# Design review of a minibinder against a DUF3710 domain-containing protein

The target was a DUF3710 domain-containing protein from Actinomycetes, possibly a single domain of it.

Target sequence: MKFRRKSADAEAASEISAGSEAADLVVPSGPFDIDDLPAEDDVPRVDLGSMLVAPGRDLELRLQVDEDEEEVQAVVLAGPEGALELRAFAAPRGGDLWSEIRPRLAADYAQRGGTATEREGRFGPELVCQVTVRTQDGRTGTQPSRVIGVNGSRWMLRATLMGRPAQDDAAAAPWEEAIEQIVIRRGAQAMPVGAALPLAMPPREQLVERPST

Starting binder sequence: MIKEIIKETFIAKILFYAMMFNGDIDVDPEEIVEIAKEMLDDPELYEIFEKYKNPFVYVKTEE

In silico complex, binder last:
Amino acid sequence: MKFRRKSADAEAASEISAGSEAADLVVPSGPFDIDDLPAEDDVPRVDLGSMLVAPGRDLELRLQVDEDEEEVQAVVLAGPEGALELRAFAAPRGGDLWSEIRPRLAADYAQRGGTATEREGRFGPELVCQVTVRTQDGRTGTQPSRVIGVNGSRWMLRATLMGRPAQDDAAAAPWEEAIEQIVIRRGAQAMPVGAALPLAMPPREQLVERPST
Amino acid sequence: MIKEIIKETFIAKILFYAMMFNGDIDVDPEEIVEIAKEMLDDPELYEIFEKYKNPFVYVKTEE
Repeated sequence: MKFRRKSADAEAASEISAGSEAADLVVPSGPFDIDDLPAEDDVPRVDLGSMLVAPGRDLELRLQVDEDEEEVQAVVLAGPEGALELRAFAAPRGGDLWSEIRPRLAADYAQRGGTATEREGRFGPELVCQVTVRTQDGRTGTQPSRVIGVNGSRWMLRATLMGRPAQDDAAAAPWEEAIEQIVIRRGAQAMPVGAALPLAMPPREQLVERPST
Repeated sequence: MIKEIIKETFIAKILFYAMMFNGDIDVDPEEIVEIAKEMLDDPELYEIFEKYKNPFVYVKTEE
């Protein structure tokens, strides 16, 4: 006799159901694949085609576009002391493209007179980077950045945080919260690994003039 | 291509400095000049810079 559970198993299942209800209150955080976005998510996002973005209260959404303003090249979240550049790329299903990219990025920084040190961050391994800059009068400074990679289903998000927030985790919080709200719409189109996912202009009604200086 | 991902990360730094140079973020302009010099010595990076030098498009977001 392989145990079948009888009505006694029903009482145990009742306790399991209570645990399941508590687990249903856990709010997942992104970046999300659009196919995995929680059904109760009501966050308003700007739809940029392959990427949906909610920058929050303190960040300004900017798009780098080509000369004809027909192709979006990059998504930027700008704040008082820093900026976050967002790009998404095609990646193998079930792969870890970020682990392939990370050492090559570190080598590129080193070749260009900078440093890149791996650390475990909020989204997994990231690069903490600096580029040394020399002025005409011989003074030197460093430009800090953090490169954050997140693997998803057939995509990889690259988020590059620049400025003071790259050296100050408390100052980084608004940008990291914005990363948690990103939704990636990979789509079904076959693409080479490392190809940039297409970005689209939002509706014209959402575009504004540059704020007054 | 994985190489393009690497080059685009470097260009993200140039974009950040271009925004700072336009007065959005306070940064030393001489640092921007030194980065631009590095870009101009590499034809592939120069070609990418030509794409990213255009003005930003600003998007209104709710709340």

All structures and binding effects described here are computed estimates that only experiments could confirm.

## The binder's strand and N-terminus

The first candidate combined E30H and V59K. Binder E30, in helix 2, had no stable contact with the target. V59, on the strand, lay against target V46, L61, L63, P202 and Q206 and paired its backbone with L61. The candidate ranked about level with the starting design, which remained the incumbent. The pose shifted, and K59 instead met target E205 through V208. New contacts from binder P55 and F56 may have offset the loss of valine's hydrophobic packing.

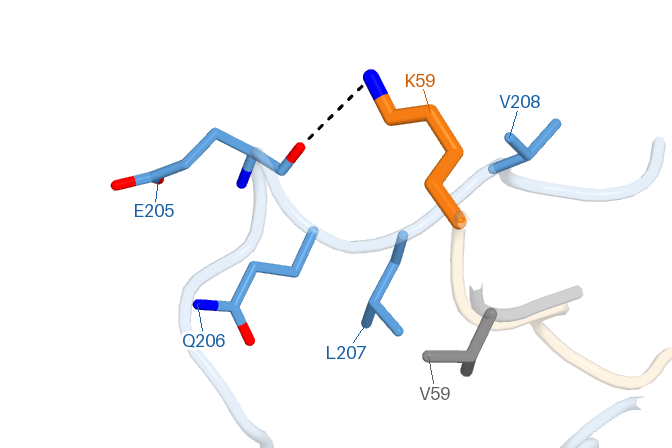
V59K near target E205, Q206, L207 and V208, with the old binder overlaid on the new pose, the old side chain gray, the new one orange and target residues blue. Throughout, dashed lines are the polar contacts of just the one model drawn; some don't hold up in repeat predictions, and the text doesn't count them.

M1L changed the binder's first residue, which only grazed target V193, G194 and A195. The mutation was computed to be neutral. Leucine settled against target P192, G194 and A195, but packing at a chain end may have been too easily disturbed to add much.

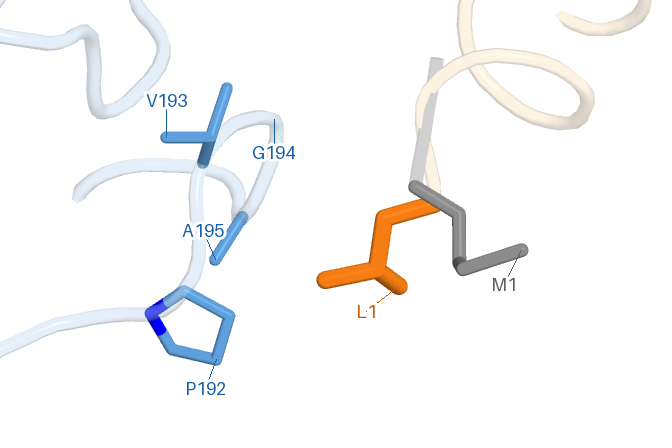
M1L beside target P192, V193, G194 and A195.

## The helices and connecting loops

N22W in helix 1 came with E30T. Binder N22 made a backbone hydrogen bond to target R210, while E30 had no regular partner. This candidate scored about the same as the incumbent. Neither new residue held a target contact, so the large tryptophan apparently found nothing to bury itself against.

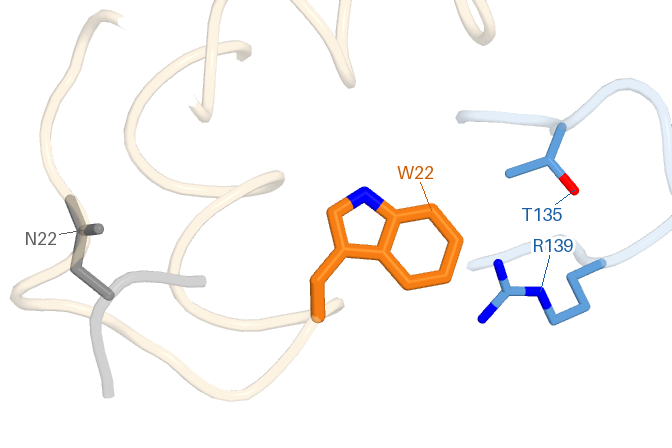
N22W with target T135 and R139, the old binder overlaid on the new pose.

The next candidate paired E38D, at a helix 2 position without a lasting contact, with Y52F in helix 3. Binder Y52 touched target Q64 and Q73, hydrogen-bonded to R87 and reached Q64 through its backbone. The pair was expected neither to help nor to hurt. D38 brushed target R134, and F52 retained only the Q64 interactions. The bond to R87, lost with the tyrosine hydroxyl, therefore seemed dispensable.

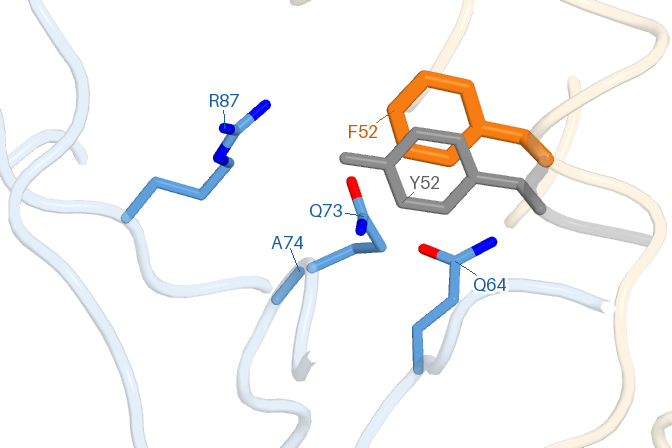
Y52F among target Q64, Q73, A74 and R87.

K37A shortened a helix 2 lysine that had no persistent target contact. The ranking was essentially unchanged. Alanine found no partner either, as would be expected outside the binding surface.

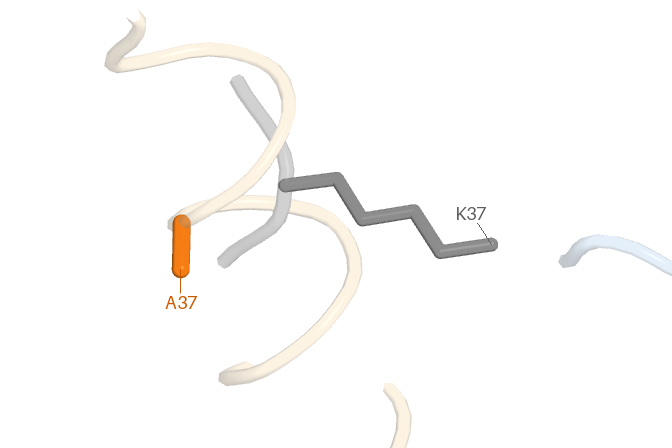
K37A, with the old binder overlaid on the new pose and no target residue near enough to draw.

V27N and K60Y altered two binder loops. V27 lightly touched target Q143, while K60 rested against target Q206 and V208 and paired its backbone with Q206. The candidate scored on a par with the incumbent. N27 lost the light contact, and Y60 reproduced the lysine's interactions. Position 60 probably tolerated the swap because backbone pairing depends little on the side chain.

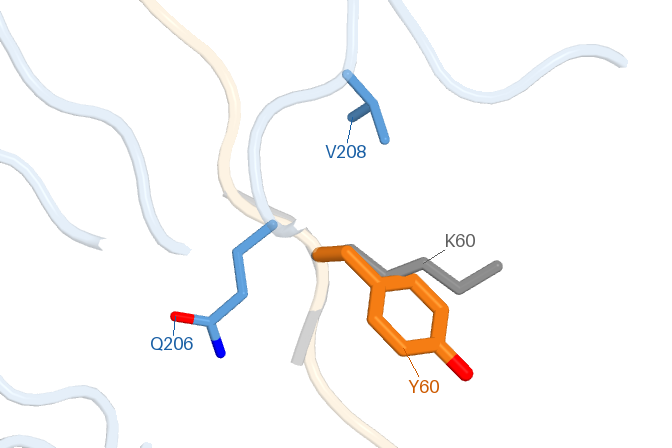
K60Y against target Q206 and V208.

E38P and Y52T returned to the binder's unengaged E38 and to the tyrosine that met target Q64, Q73 and R87. Together they were computed to make little difference. P38 made no stable contact, and T52 kept only the backbone bond to Q64. Tyrosine, phenylalanine and threonine all shared that bond, suggesting that the ring mattered little. Proline often disrupts helices, but no net penalty appeared here.

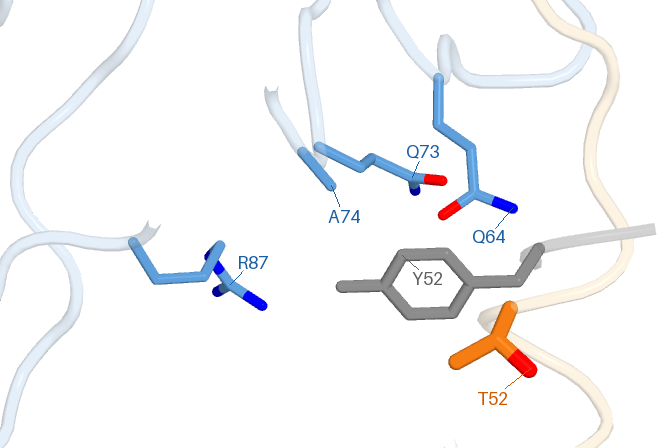
Y52T with target Q64, Q73, A74 and R87.

E34V replaced a helix 2 glutamate that skimmed target Q136. It ranked alongside the incumbent. Valine had no lasting contact, and the original one was probably too marginal to be missed.

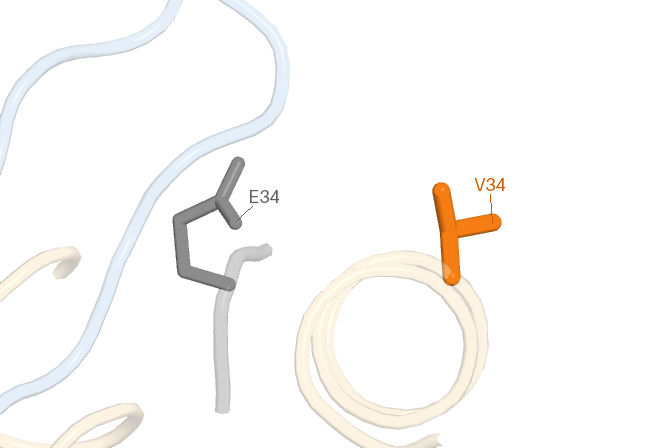
E34V, with the old binder overlaid on the new pose and no target residue within drawing range.

D28Y, in a loop, and K37Q, in helix 2, changed binder residues that lacked stable target partners. No change in binding strength was predicted. Neither replacement engaged the target, which likely explained why the added aromatic surface brought nothing.

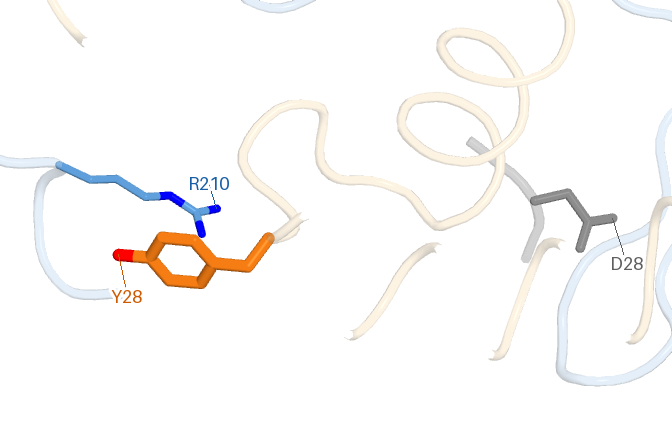
D28Y and target R210, with the old binder overlaid on the new pose.

## The surface around target Y109 and R112

T9I changed a helix 1 threonine that nestled against target L105, V147 and R158 and hydrogen-bonded to R158. The candidate scored level with the incumbent, still the starting design. Isoleucine contacted target Y109, R112 and V131 instead, while binder K13 lost its contact with Y109. This looked like an even trade between sets of interactions.

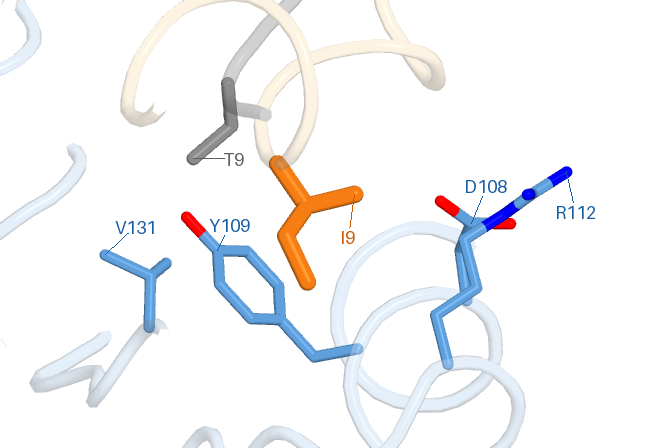
T9I near target D108, Y109, R112 and V131, with the old binder overlaid on the new pose.

L45E replaced a helix 3 leucine that made only glancing contact with target R112. The mutation was computed to be favorable, and this candidate became the incumbent. E45 formed a salt bridge with R112. A carboxylate complements arginine's positive charge as leucine cannot, and with no other mutation present, that pairing was the likely source of the gain.

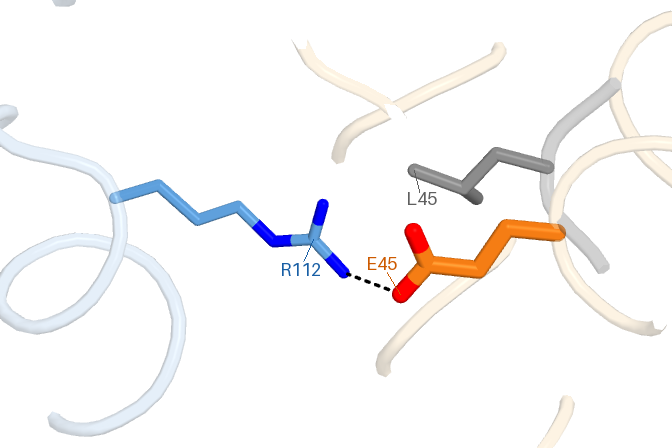
L45E beside target R112.

I5M and K13Q were then made together in helix 1. Binder I5 sat against target F89, I101 and G194, and K13 against target Y109, S145 and M162. The candidate ranked higher and became the incumbent, carrying both mutations forward with L45E.

M5 kept the isoleucine's partners and also reached target M156. Q13 stayed against target Y109 and M162 while hydrogen-bonding to Y109, S145 and the backbone of Q143. The longer, flexible methionine may have filled its hydrophobic site better. Glutamine, which both donates and accepts hydrogen bonds, may have suited a partly enclosed site better than charged lysine. Neither mutation was tested alone, so the credit could not be divided.

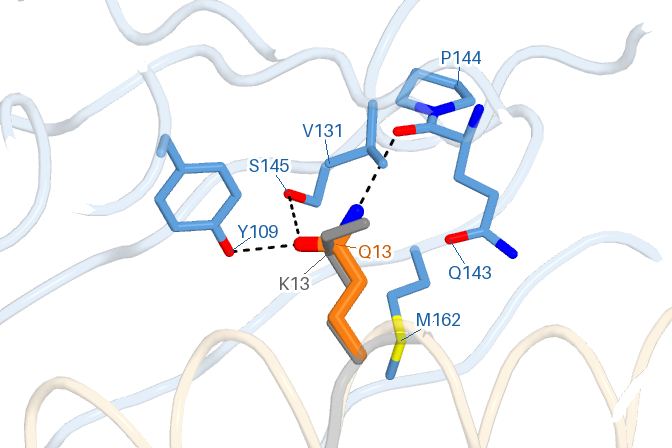
K13Q among target Y109, V131, Q143, P144, S145 and M162.

D41T changed a binder loop aspartate that just reached target R112. It was expected to leave binding about the same. Threonine made no stable contact, and the charge was perhaps expendable because binder E45 already provided a partner for that arginine.

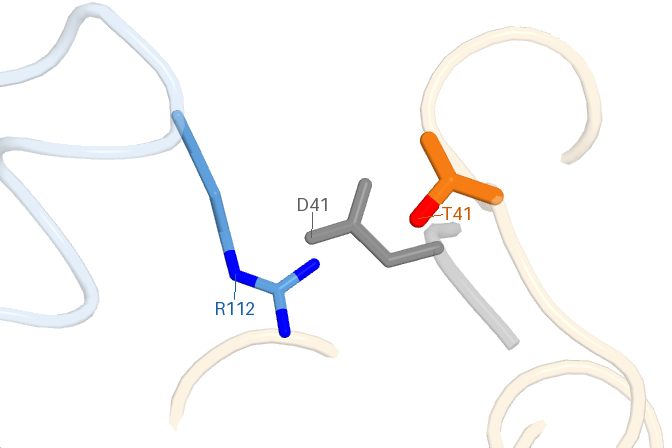
D41T near target R112.

## Helix and strand contacts across the site

Y17Q and Y58D replaced two binder tyrosines. Y17, in helix 1, lay against target Q143, P144, M162 and G163 and hydrogen-bonded to the backbones of P144 and G163. Y58, on the strand, touched target E60, R62 and V208 and paired its backbone with V208. The candidate ranked about even with the incumbent and was not kept.

Q17 retained contact with target Q143 and M162 and the bond to P144. D58 preserved the V208 interactions and formed a salt bridge with target R62, but also approached the negatively charged E60. Attraction and repulsion may have roughly cancelled.

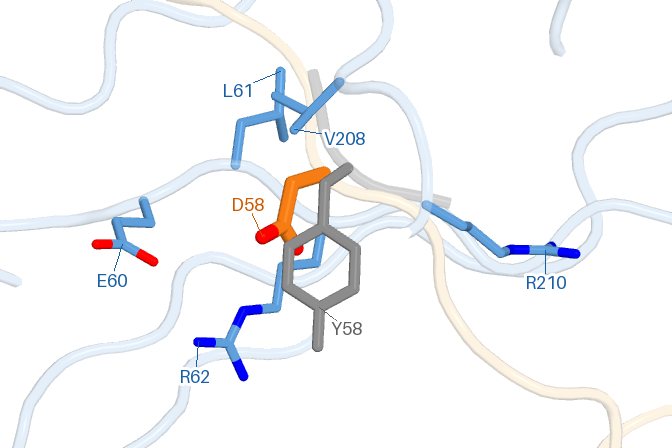
Y58D with target E60, L61, R62, V208 and R210.

E45R reversed the charge of the binder glutamate that bridged to target R112. This candidate scored below the incumbent, so E45 stayed. R45 placed a positive charge near R112, and binder I2, M5 and E8 lost contacts elsewhere. The series at position 45 fitted a simple electrostatic reading, with an acid preferred over both neutral leucine and basic arginine.

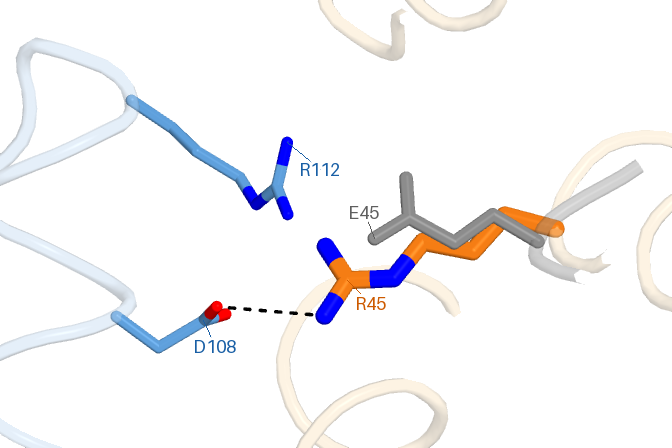
E45R near target D108 and R112.

N54K and F56W changed the binder's strand and the loop leading into it. N54 made a backbone hydrogen bond to target Q64 and also bonded to the backbone of V65, while F56 lay against target R62 and Q64. The candidate was expected to be a stronger binder and became the incumbent, with both mutations retained.

K54 kept the Q64 bond, gave up the one to V65 and formed a salt bridge with target D66. W56 covered target L63, A74 and V76 as well as R62 and Q64. The charge pair and the broader aromatic ring were both plausible contributors, but neither was isolated. The gain came even though binder E8 lost its salt bridge to target R87.

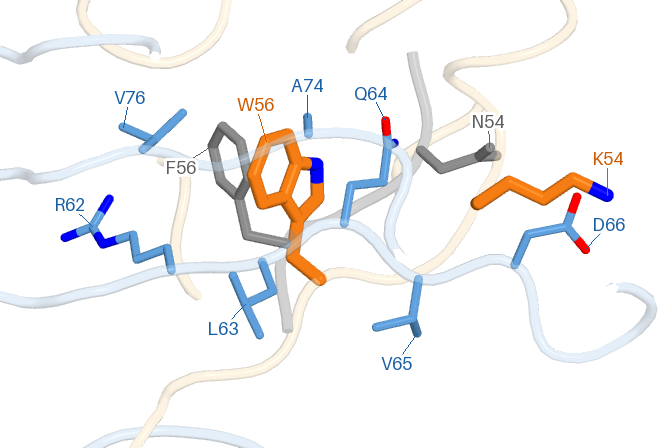
F56W and N54K with target R62 through D66, A74 and V76.

E38Q was combined with Y58K. In this incumbent, binder E38 grazed target R134, and Y58 spread across target E60, R62 and V208 through P211. The candidate ranked far lower and was dropped. Q38 had no stable contact. K58 kept the V208 interactions and gained a salt bridge with target E60, but lost R62 and E209 through P211. Binder Q13 also lost packing against target V131, T160 and M162.

Earlier changes at position 38 had been tolerated, making Y58K the likelier cause. Loss of the ring was an incomplete explanation, since the Y58D candidate had held level in an earlier background. A positive charge near target R62 and R210 may have been costly, or the ring may have mattered more once its contacts had widened.

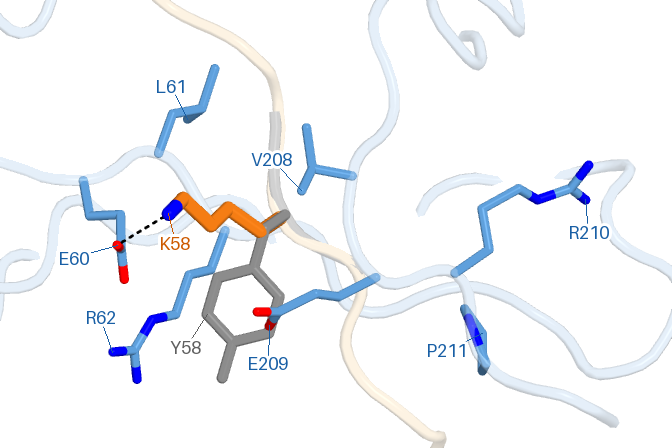
Y58K among target E60 through R62 and V208 through P211.

M1L was tried again, now with M39L in helix 2. Binder M1 rested against target G194 and A195, while M39 touched target V133 and paired its backbone with R134. The combination was computed to be strongly unfavorable, and the incumbent stood. L1 added contact with target P192, as before. L39 lost both of the methionine's interactions and instead made a backbone hydrogen bond to target R112, while binder M5, Q13 and F16 each lost some packing.

Because M1L alone had been neutral in the starting design, M39L was the more probable cause. Branched leucine may have fitted poorly where flexible methionine had lain against the target strand.

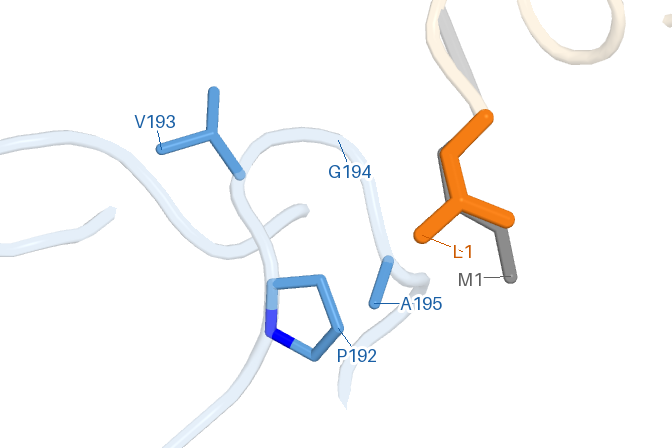
M1L with target P192, V193, G194 and A195.

## The interface as a whole

The best design was the incumbent established by N54K and F56W, which also carried L45E, I5M and K13Q. It ranked far higher than the starting design, and its interface was predicted with confidence.

Final binder sequence: MIKEMIKETFIAQILFYAMMFNGDIDVDPEEIVEIAKEMLDDPEEYEIFEKYKKPWVYVKTEE

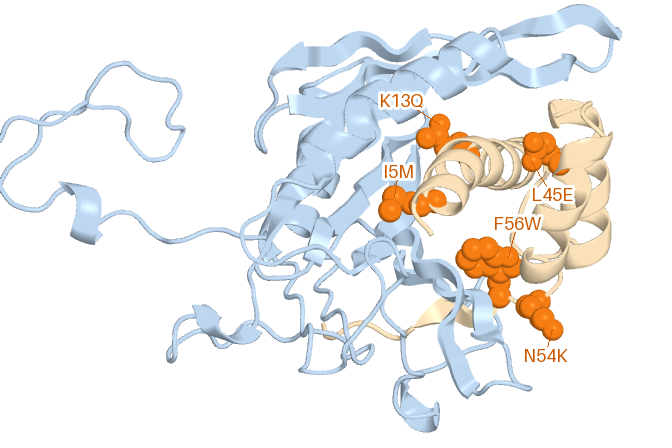
The whole final complex, with the target pale blue, the binder pale orange and the side chains that differ from the start as orange spheres.

Along binder helix 1, the predictions favored hydrophobic packing interspersed with hydrogen bonds. The preferred pair was methionine at position 5, against target F89, I101 and M156, and a neutral amide at position 13, bonded to target Y109 and S145. Binder F10, F16 and Y17 extended that surface. Nearby, the best-isolated preference was for an acid at binder position 45, facing target R112, and methionine appeared worth keeping at position 39, beside target V133.

The binder's strand and flanking residues carried the other side of the interface, pairing their backbones with target L61, L63, V65, Q206 and V208. Here the predictions favored a positive residue at binder position 54, opposite target D66, together with a large aromatic at 56, with tyrosine retained at 58. They argued against a positive charge at binder position 45 and, less directly, against lysine at 58 and leucine at 39. Substitutions at the binder's peripheral positions 22, 27, 28, 30, 34, 37 and 38 offered no predicted gain.